Designing a minibinder against a bacterial TfoX N-terminal domain-containing protein

A phenylalanine at the end of a glycine-rich loop marked the binding site on the target, a bacterial TfoX N-terminal domain-containing protein. All structures and effects on binding came from computation, not from experiment.

Target sequence: MAKAPADKVALFDALVELFPDVERKGAGFPYTSANGNMFSILNENGTLALRLPVAERDAFLTRYDTTLNVAYGVVQKEYVVVPDALLANTDELREHFAVSVAYARSLRPKPTTRKKPAARKKPTTGQKPTTRKKPAG

Starting binder: QTQEEKDMKKLRRTIEKLFRIAKRLFGGKNEELIELSKRFSKEPLNSVQDYADLIYELMDIFQDLLQ

In silico complex, binder last:
Amino acid sequence: MAKAPADKVALFDALVELFPDVERKGAGFPYTSANGNMFSILNENGTLALRLPVAERDAFLTRYDTTLNVAYGVVQKEYVVVPDALLANTDELREHFAVSVAYARSLRPKPTTRKKPAARKKPTTGQKPTTRKKPAG
Amino acid sequence: QTQEEKDMKKLRRTIEKLFRIAKRLFGGKNEELIELSKRFSKEPLNSVQDYADLIYELMDIFQDLLQ
């Protein structure tokens, strides 16, 4: 039950705060999404993975001498691993994050787990466990 | 092509395993896990990325519940 290290979470939050229209999500690990498509993920080991379009992905891999993200045994072809030194350099990273935001917004919207059909829903109320703690502000 | 299909099958097996673990650990009563399981059962996802997104959501719920 690992959580990303607090210093990495703080760096990620500082980055996302530069983008007021981007909501930081994640009760257990931090991530961002646009229209149901995830595009940045802080993994439990503290590694930031960032989704980029192919040309910018290839340039990023060469410039920072880094690799594609591997998740659950599979190479994620659109996600680069952000090196720790770059994660600590918010001003430089923000330019790549902006590309990622625009890319994610250009993708076909898809439903998230939390969207329910608007047509019909009757919640089954019972003893409701609290969900996540208060959202971060 | 073929590698994409192998990767999707691998992620699908991972999701099925995680749901079995969730049922054992949490008793099948968590509303988010129930909804995610229903969505997963209704239709196959279309890409490695979609399967990975679902696993990330599952792991987020796991970490939240396990503290």
């Amino acid at each position: 039950m690992a959580k990303a290290p607090a210093d990495k979470v703080a760096l990620f939050d500082a980055l996302v705060e530069l983008f007021p229209d981007v909501e930081r999500k994640g009760a257990g690990f931090p991530y961002t999404s646009a229209n149901g498509n995830m595009f940045s993920i802080l993994n439990e080991n503290g590694t930031l993975a960032l989704r980029l379009p192919v040309a910018e992905r290839d340039a990023f891999l060469t410039r920072y001498d880094t690799t594609l993200n591997v998740a659950y045994g599979v190479v994620q072809k659109e996600y680069v691993v952000v090196p720790d030194a770059l994660l600590a350099n918010t001003d430089e990273l923000r330019e790549h994050f902006a590309v990622s935001v625009a890319y994610a917004r250009s993708l076909r919207p898809k439903p998230t787990t939390r969207k329910k059909p608007a047509a019909r829903k009757k919640p089954t109320t019972g003893q409701k466990p609290t969900t996540r703690k208060k959202p971060a502000g | 092509q073929t590698q994409e299909e192998k990767d999707m099958k691998k992620l699908r097996r991972t999701i099925e395993k995680l749901f079995r673990i969730a049922k054992r650990l949490f008793g099948g009563k968590n509303e988010e896990l129930i909804e995610l399981s229903k969505r997963f059962s209704k239709e196959p996802l279309n890409s490695v990325q979609d399967y990975a997104d679902l696993i990330y959501e599952l792991m987020d719920i796991f970490q939240d519940l396990l503290q």

The 67-residue binder had three helices. Helix 3 lay across that phenylalanine, target Phe29, and the nearby target Met38, Ile41 and Tyr72. Helix 1 touched the target loop carrying Val74, and helix 2 met the target's basic stretch around Arg114. Each design was made from the best so far, the incumbent. Residues belong to the binder unless assigned to the target.

Design 1. With Asp7→Leu, Glu32→Leu and Asp60→Leu, binding was expected to decrease sharply relative to the starting incumbent. Asp7 had touched target Val74, Glu32 had paired with target Arg114, and Asp60 had hydrogen-bonded to the backbone of target Ala27, Gly28 and Phe29. No reliable pose emerged, plausibly because leucine can replace none of those polar bonds.

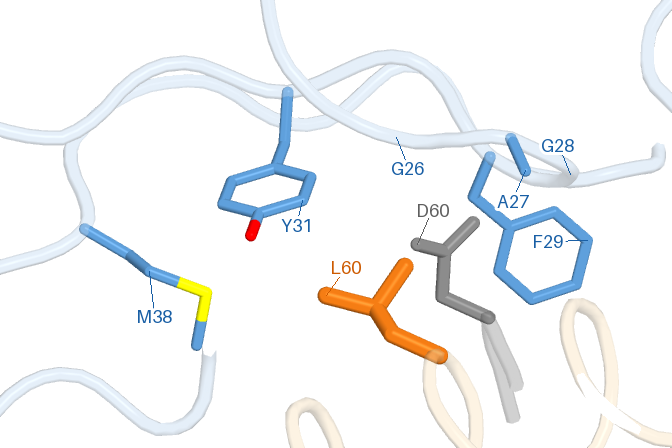
Asp60→Leu beside target Ala27, Gly28 and Phe29, with the old side chain gray, the new one orange and target residues blue. The close-ups each come from a single predicted structure, whose polar contacts are dashed; a bond that most other predictions lack is treated as absent in the text.

Design 2. With Gln49→Glu, Asp60→Met and Leu66→Trp on helix 3, the modelled complex seemed far more loosely bound. Met60 lay against target Phe29 and Tyr31 without the aspartate's backbone bonds. Glu49 gained hydrogen bonds but brought its negative charge close to target Glu78, and Trp66 lost the leucine's contact with target Met1.

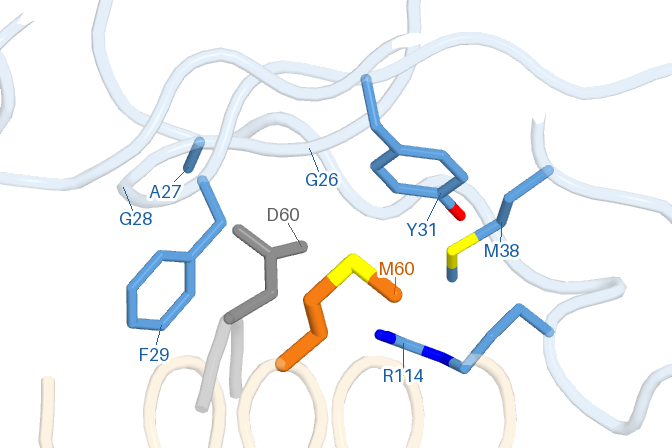
Asp60→Met near target Gly26 to Phe29 and Tyr31.

Design 3. Given Gln49→Asn, Ala52→Tyr and Ile61→Val, the binder was predicted to bind better, and it became the incumbent. Ala52 had only grazed target Gln76, whereas tyrosine packed against it and hydrogen-bonded to the backbone of target Ala71 and Val74, probably filling unused space. Asn49 bonded to target Glu78 and Val61 reached target Arg114, so any of these helix 3 changes could have contributed.

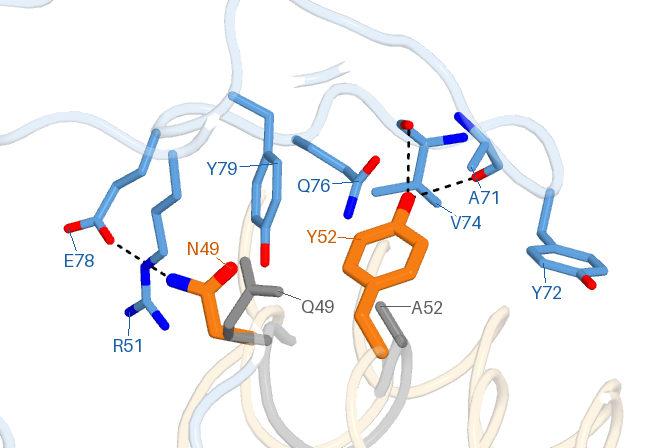
Gln49→Asn and Ala52→Tyr with target Arg51, Ala71, Val74, Gln76 and Glu78.

Design 4. After Lys10→Arg, Phe19→Leu and Met59→Arg, binding was expected to stay about level, and the incumbent was kept. On helix 1, Arg10 bonded to the backbone of target Tyr72 instead of Gly73, while position 19 stayed off the interface. Arg59 rested on target Phe29 and Tyr72, but Tyr56 lost its bond to target Gln76; gains and losses may have cancelled.

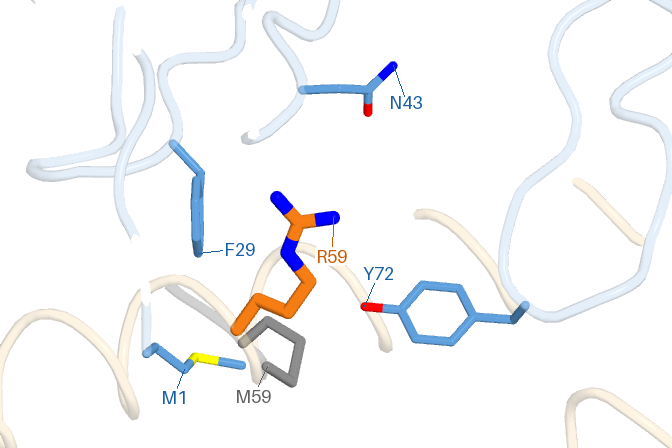
Met59→Arg with target Met1, Phe29 and Tyr72.

Design 5. With Glu57→Tyr, Met59→Trp and Gln63→Val, the computed complex looked much more loosely bound. Glu57 had hydrogen-bonded to the backbone of target Thr113 and Arg114, where tyrosine merely packed, and several helix 2 contacts disappeared. Trp59 bonded to target Tyr72 and Val63 touched target Ala27, apparently without compensating.

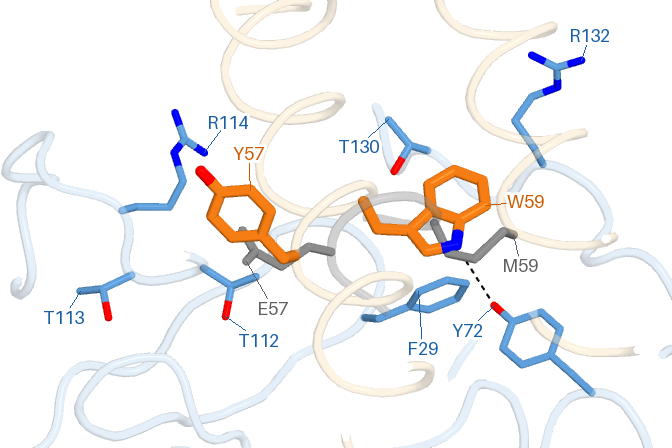
Glu57→Tyr and Met59→Trp with target Phe29, Tyr72, Thr113 and Arg114.

Design 6. Tyr51→Phe, Met59→Arg and Gln63→Glu were predicted to make the binder bind better, and all three entered the incumbent. Arg59 kept the packing on target Phe29 and added a salt bridge to target Glu44 and a hydrogen bond to target Tyr72. Glu63 bonded to the backbone of target Ala27 and Gly28, whereas glutamine had only packed. Phe51 made no stable contact. Since Arg59 had also appeared in the neutral design 4, any benefit from it seemed to depend on the accompanying changes.

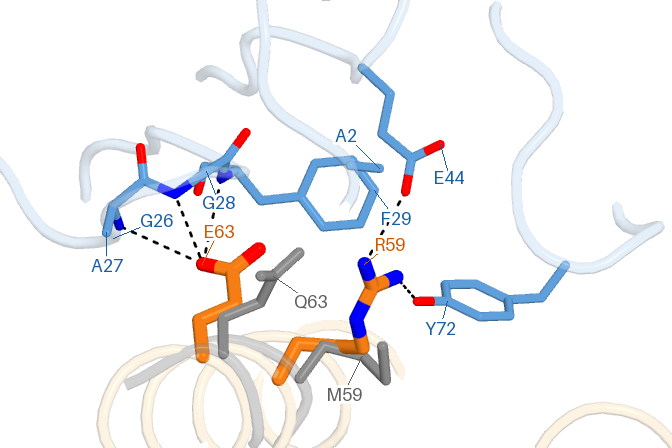
Gln63→Glu and Met59→Arg with target Ala27, Gly28, Phe29, Glu44 and Tyr72.

Design 7. Once Tyr52→Asn, Arg59→Phe and Val61→Gln were made, binding was expected to fall far below the incumbent's. Asn52 retained only the contact with target Gln76, Phe59 traded arginine's polar bonds for packing, and Gln61 remained peripheral. The binder shifted, and helix 1 lost contacts with target Tyr72 and Val74.

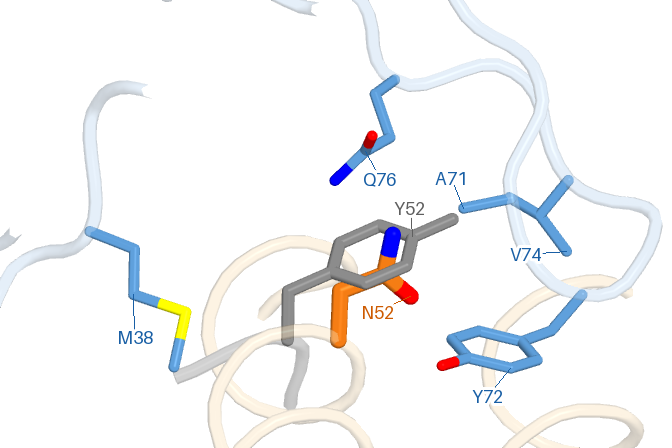
Tyr52→Asn beside target Ala71, Val74 and Gln76.

Design 8. With Glu35→Val, Glu43→Gln and Tyr56→Trp, the modelled complex seemed about as tightly bound, so the incumbent stood. Trp56 kept tyrosine's contacts with target Met38, Ile41 and Tyr72 and added target Tyr31 and Ala71, suggesting room for a larger ring. Val35 still touched target Thr113, and loop residue 43 still only brushed target Pro111.

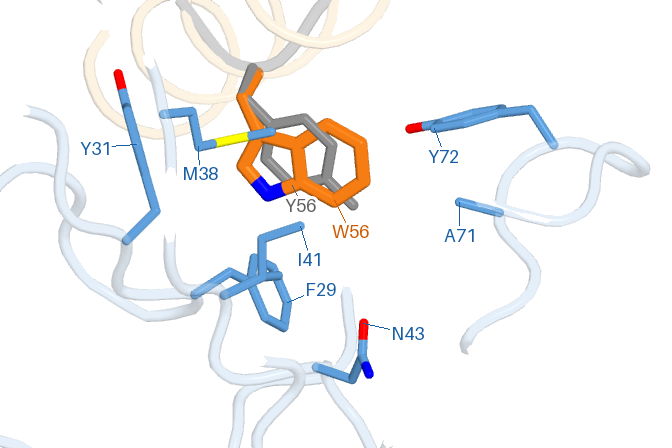
Tyr56→Trp among target Tyr31, Met38, Ile41 and Tyr72.

Design 9. Given Asp50→Gln, Tyr52→Trp and Glu63→Ile, the binder was predicted to bind far worse. Gln50 gave up the salt bridge to target Lys110. Trp52 and Ile63 still lay against their respective target loops but no longer bonded to the backbone, which suggested that nonpolar contact was a poor substitute.

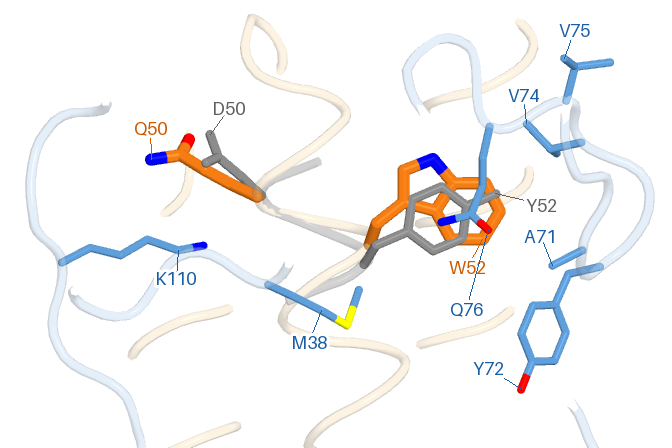
Tyr52→Trp and Asp50→Gln with target Ala71, Val74, Gln76 and Lys110.

Design 10. After Glu32→Ser, Arg39→Phe and Tyr56→Leu, expected binding decreased greatly. On helix 2, Ser32 lost the salt bridge to target Arg114, and Phe39 lost the hydrogen bonds to target Pro111 and Thr113. Leu56 touched target Phe29 and Tyr31 instead of Ile41 and Tyr72. Either region could have accounted for the drop.

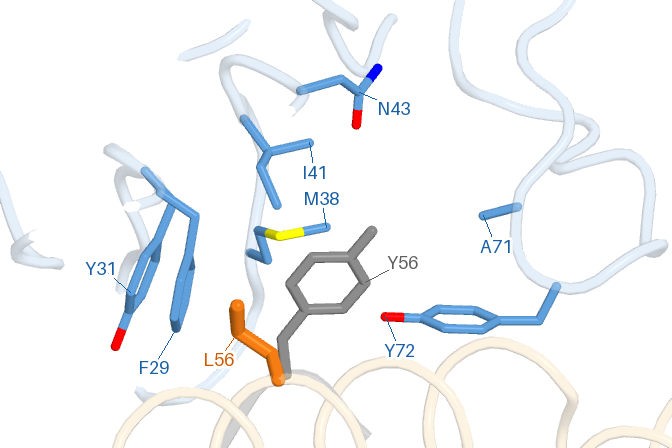
Tyr56→Leu among target Phe29, Tyr31, Met38, Ile41 and Tyr72.

Design 11. With Tyr52→Phe, Arg59→Met and Glu63→Gln, the computed complex seemed more loosely bound. Phe52 preserved the ring packing but, lacking a hydroxyl, made no backbone bonds. Met59 left arginine's partners and only skimmed target Met1, while Gln63 kept the bond to target Gly28 but not to Ala27.

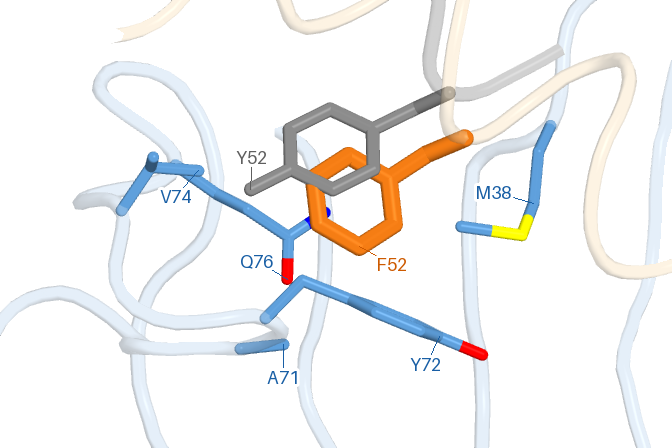
Tyr52→Phe beside target Ala71, Tyr72, Val74 and Gln76.

Design 12. Asn49→Glu, Arg59→Ile and Asp60→Ile were predicted to make the binder bind much worse. In the incumbent, Arg59 and Asp60 formed salt bridges with target Glu44 and Arg114, respectively; the isoleucines offered only packing. Glu49 again sat near target Glu78, where repulsion probably added to the cost.

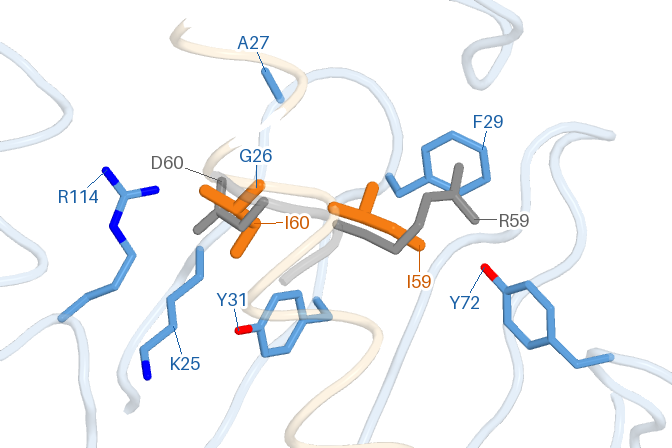
Asp60→Ile and Arg59→Ile with target Phe29, Tyr31, Tyr72 and Arg114.

Design 13. Once Asp7→Phe, Glu57→Tyr and Asp60→Met were introduced, binding was expected to drop steeply. Asp7 had rested on target Val74, and both Glu57 and Asp60 had held target Arg114. The binder could not be placed with confidence, so the new contacts were unknown, although removing acids that faced a basic stretch was a plausible cause.

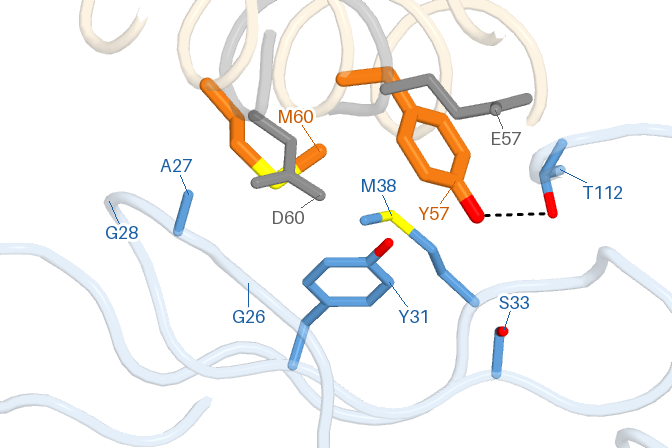
Glu57→Tyr and Asp60→Met with target Gly26, Ala27, Tyr31 and Thr112.

Design 14. With Tyr52→Ala, Glu57→Gln and Glu63→Lys, the modelled complex appeared far more loosely bound. All three positions lost their hydrogen bonds to the target backbone, and Ala52 and Gln57 hardly reached the target. Lys63 found a salt bridge with target Glu44, which apparently did not make up for those losses.

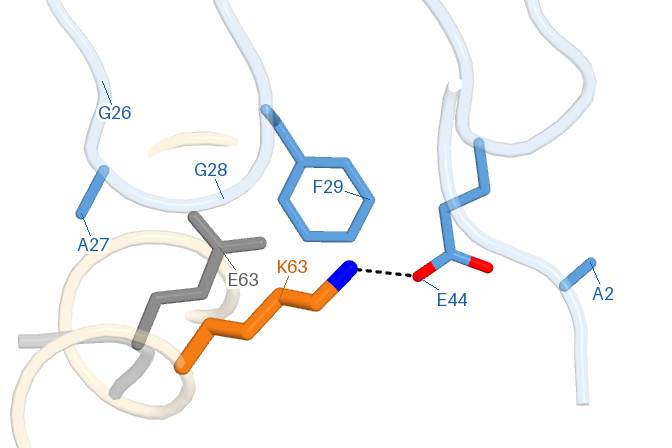
Glu63→Lys with target Gly28, Phe29 and Glu44.

Design 15. Given Glu32→Tyr, Tyr52→Ser and Tyr56→Trp, the binder was predicted to bind worse. Tyr32 lost the pairing with target Arg114, and Ser52 bonded to target Gln76 instead of the loop backbone. Trp56 packed broadly in a shifted pose. Its tolerance in design 8 pointed to the other two changes as likelier causes.

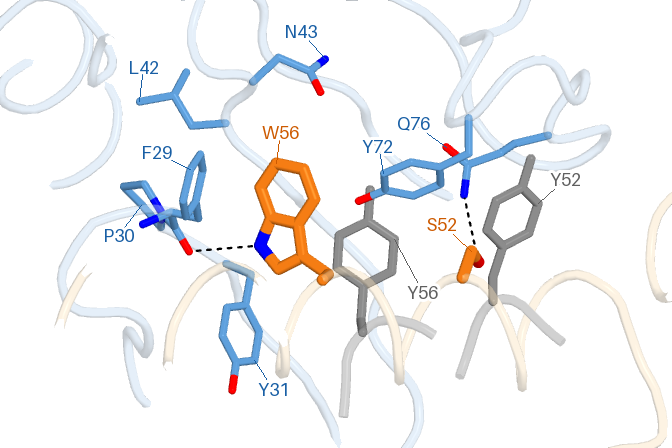
Tyr56→Trp and Tyr52→Ser with target Phe29, Tyr31, Tyr72 and Gln76.

Design 16. After Thr14→Ile, Asn49→Glu and Tyr52→Asn, expected binding fell far below the incumbent's. Ile14 touched target Tyr72 as threonine had, but Glu49 once more approached target Glu78. Asn52 bonded to target Gln76 without reaching target Ala71 or Val74, and Lys10 lost its hold on the same loop.

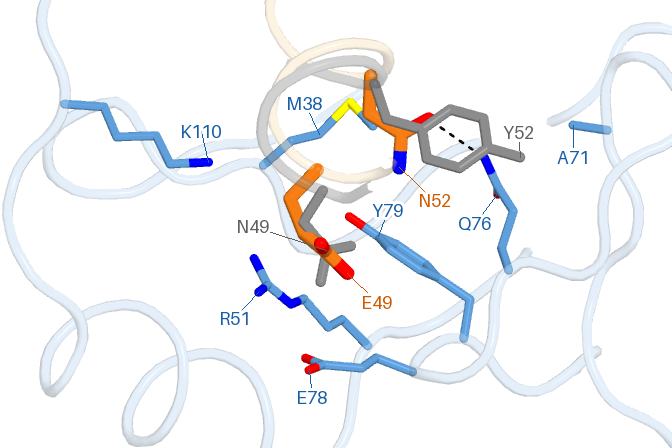
Tyr52→Asn and Asn49→Glu with target Met38, Arg51, Gln76 and Glu78.

Design 17. With Glu4→Pro, Asp53→Thr and Asp64→Pro, the computed complex seemed much more loosely bound. Glu4 had been marginal, but Asp53 had linked the backbone of target Met38 with target Lys110, and Asp64 had paired with target Arg114. Thr53 barely reached the target and neither proline made stable contact. The prolines may also have disturbed their helices.

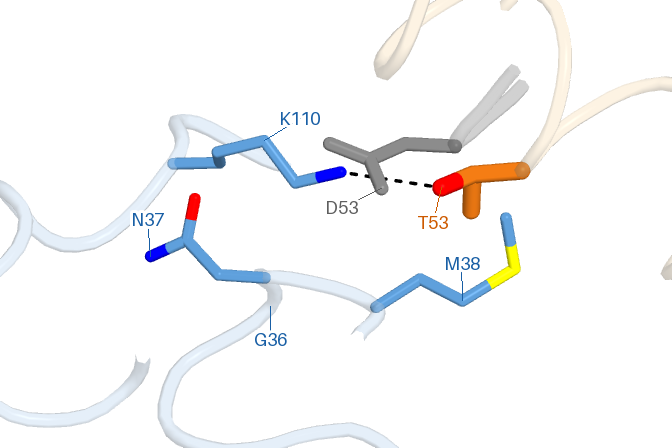
Asp53→Thr near target Asn37, Met38 and Lys110.

Design 18. Leu25→Arg, Lys38→Arg and Leu58→Val, one on each helix, were predicted to make the binder bind better, and this design became the incumbent. None of these positions steadily touched the target before or after. Asp60 gained a backbone bond to target Ala27 as Glu63 lost one, but the contacts did not explain the improvement.

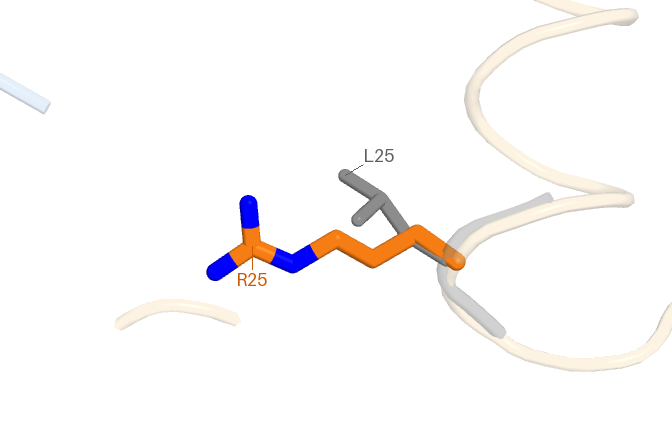
Leu25→Arg, with no target residue close enough to be drawn.

Design 18 was the best overall, combining its changes with those of designs 3 and 6. It was predicted to bind far better than the start, with a confidently modelled interface.

Final binder: QTQEEKDMKKLRRTIEKLFRIAKRRFGGKNEELIELSRRFSKEPLNSVNDFYDLIYEVRDVFEDLLQ

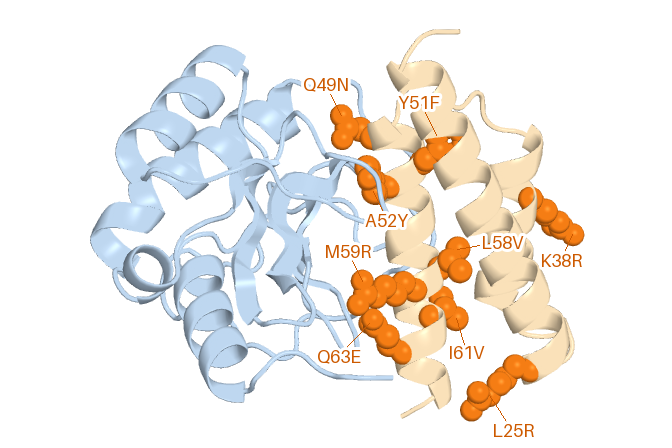
The whole final complex, with the target pale blue, the binder pale orange and side chains that differ from the start as orange spheres.

The predictions favored a helix 3 with aromatic packing at its center and polar bonds around it. Position 52 did best as tyrosine, whose ring and hydroxyl suited the target loop from Ala71 to Gln76. Position 56 accepted tyrosine or tryptophan against target Met38, Ile41 and Tyr72, while Arg59 combined packing on target Phe29 with a bond to target Tyr72. Asp60 and Glu63 suited the exposed backbone of the target's glycine-rich loop. The basic stretch favored acids, with Asp50 and Asp53 at target Lys110 and Glu32, Glu57, Asp60 and Asp64 at target Arg114, supported by hydrogen bonds from Arg39.

Because changes came in threes, these individual preferences remained inferences. The predictions argued against glutamate at position 49 beside target Glu78, against replacing Tyr52, and possibly against prolines in the helices. Most consistently, they disfavored exchanging hydrogen-bonded or salt-bridged acids for nonpolar side chains.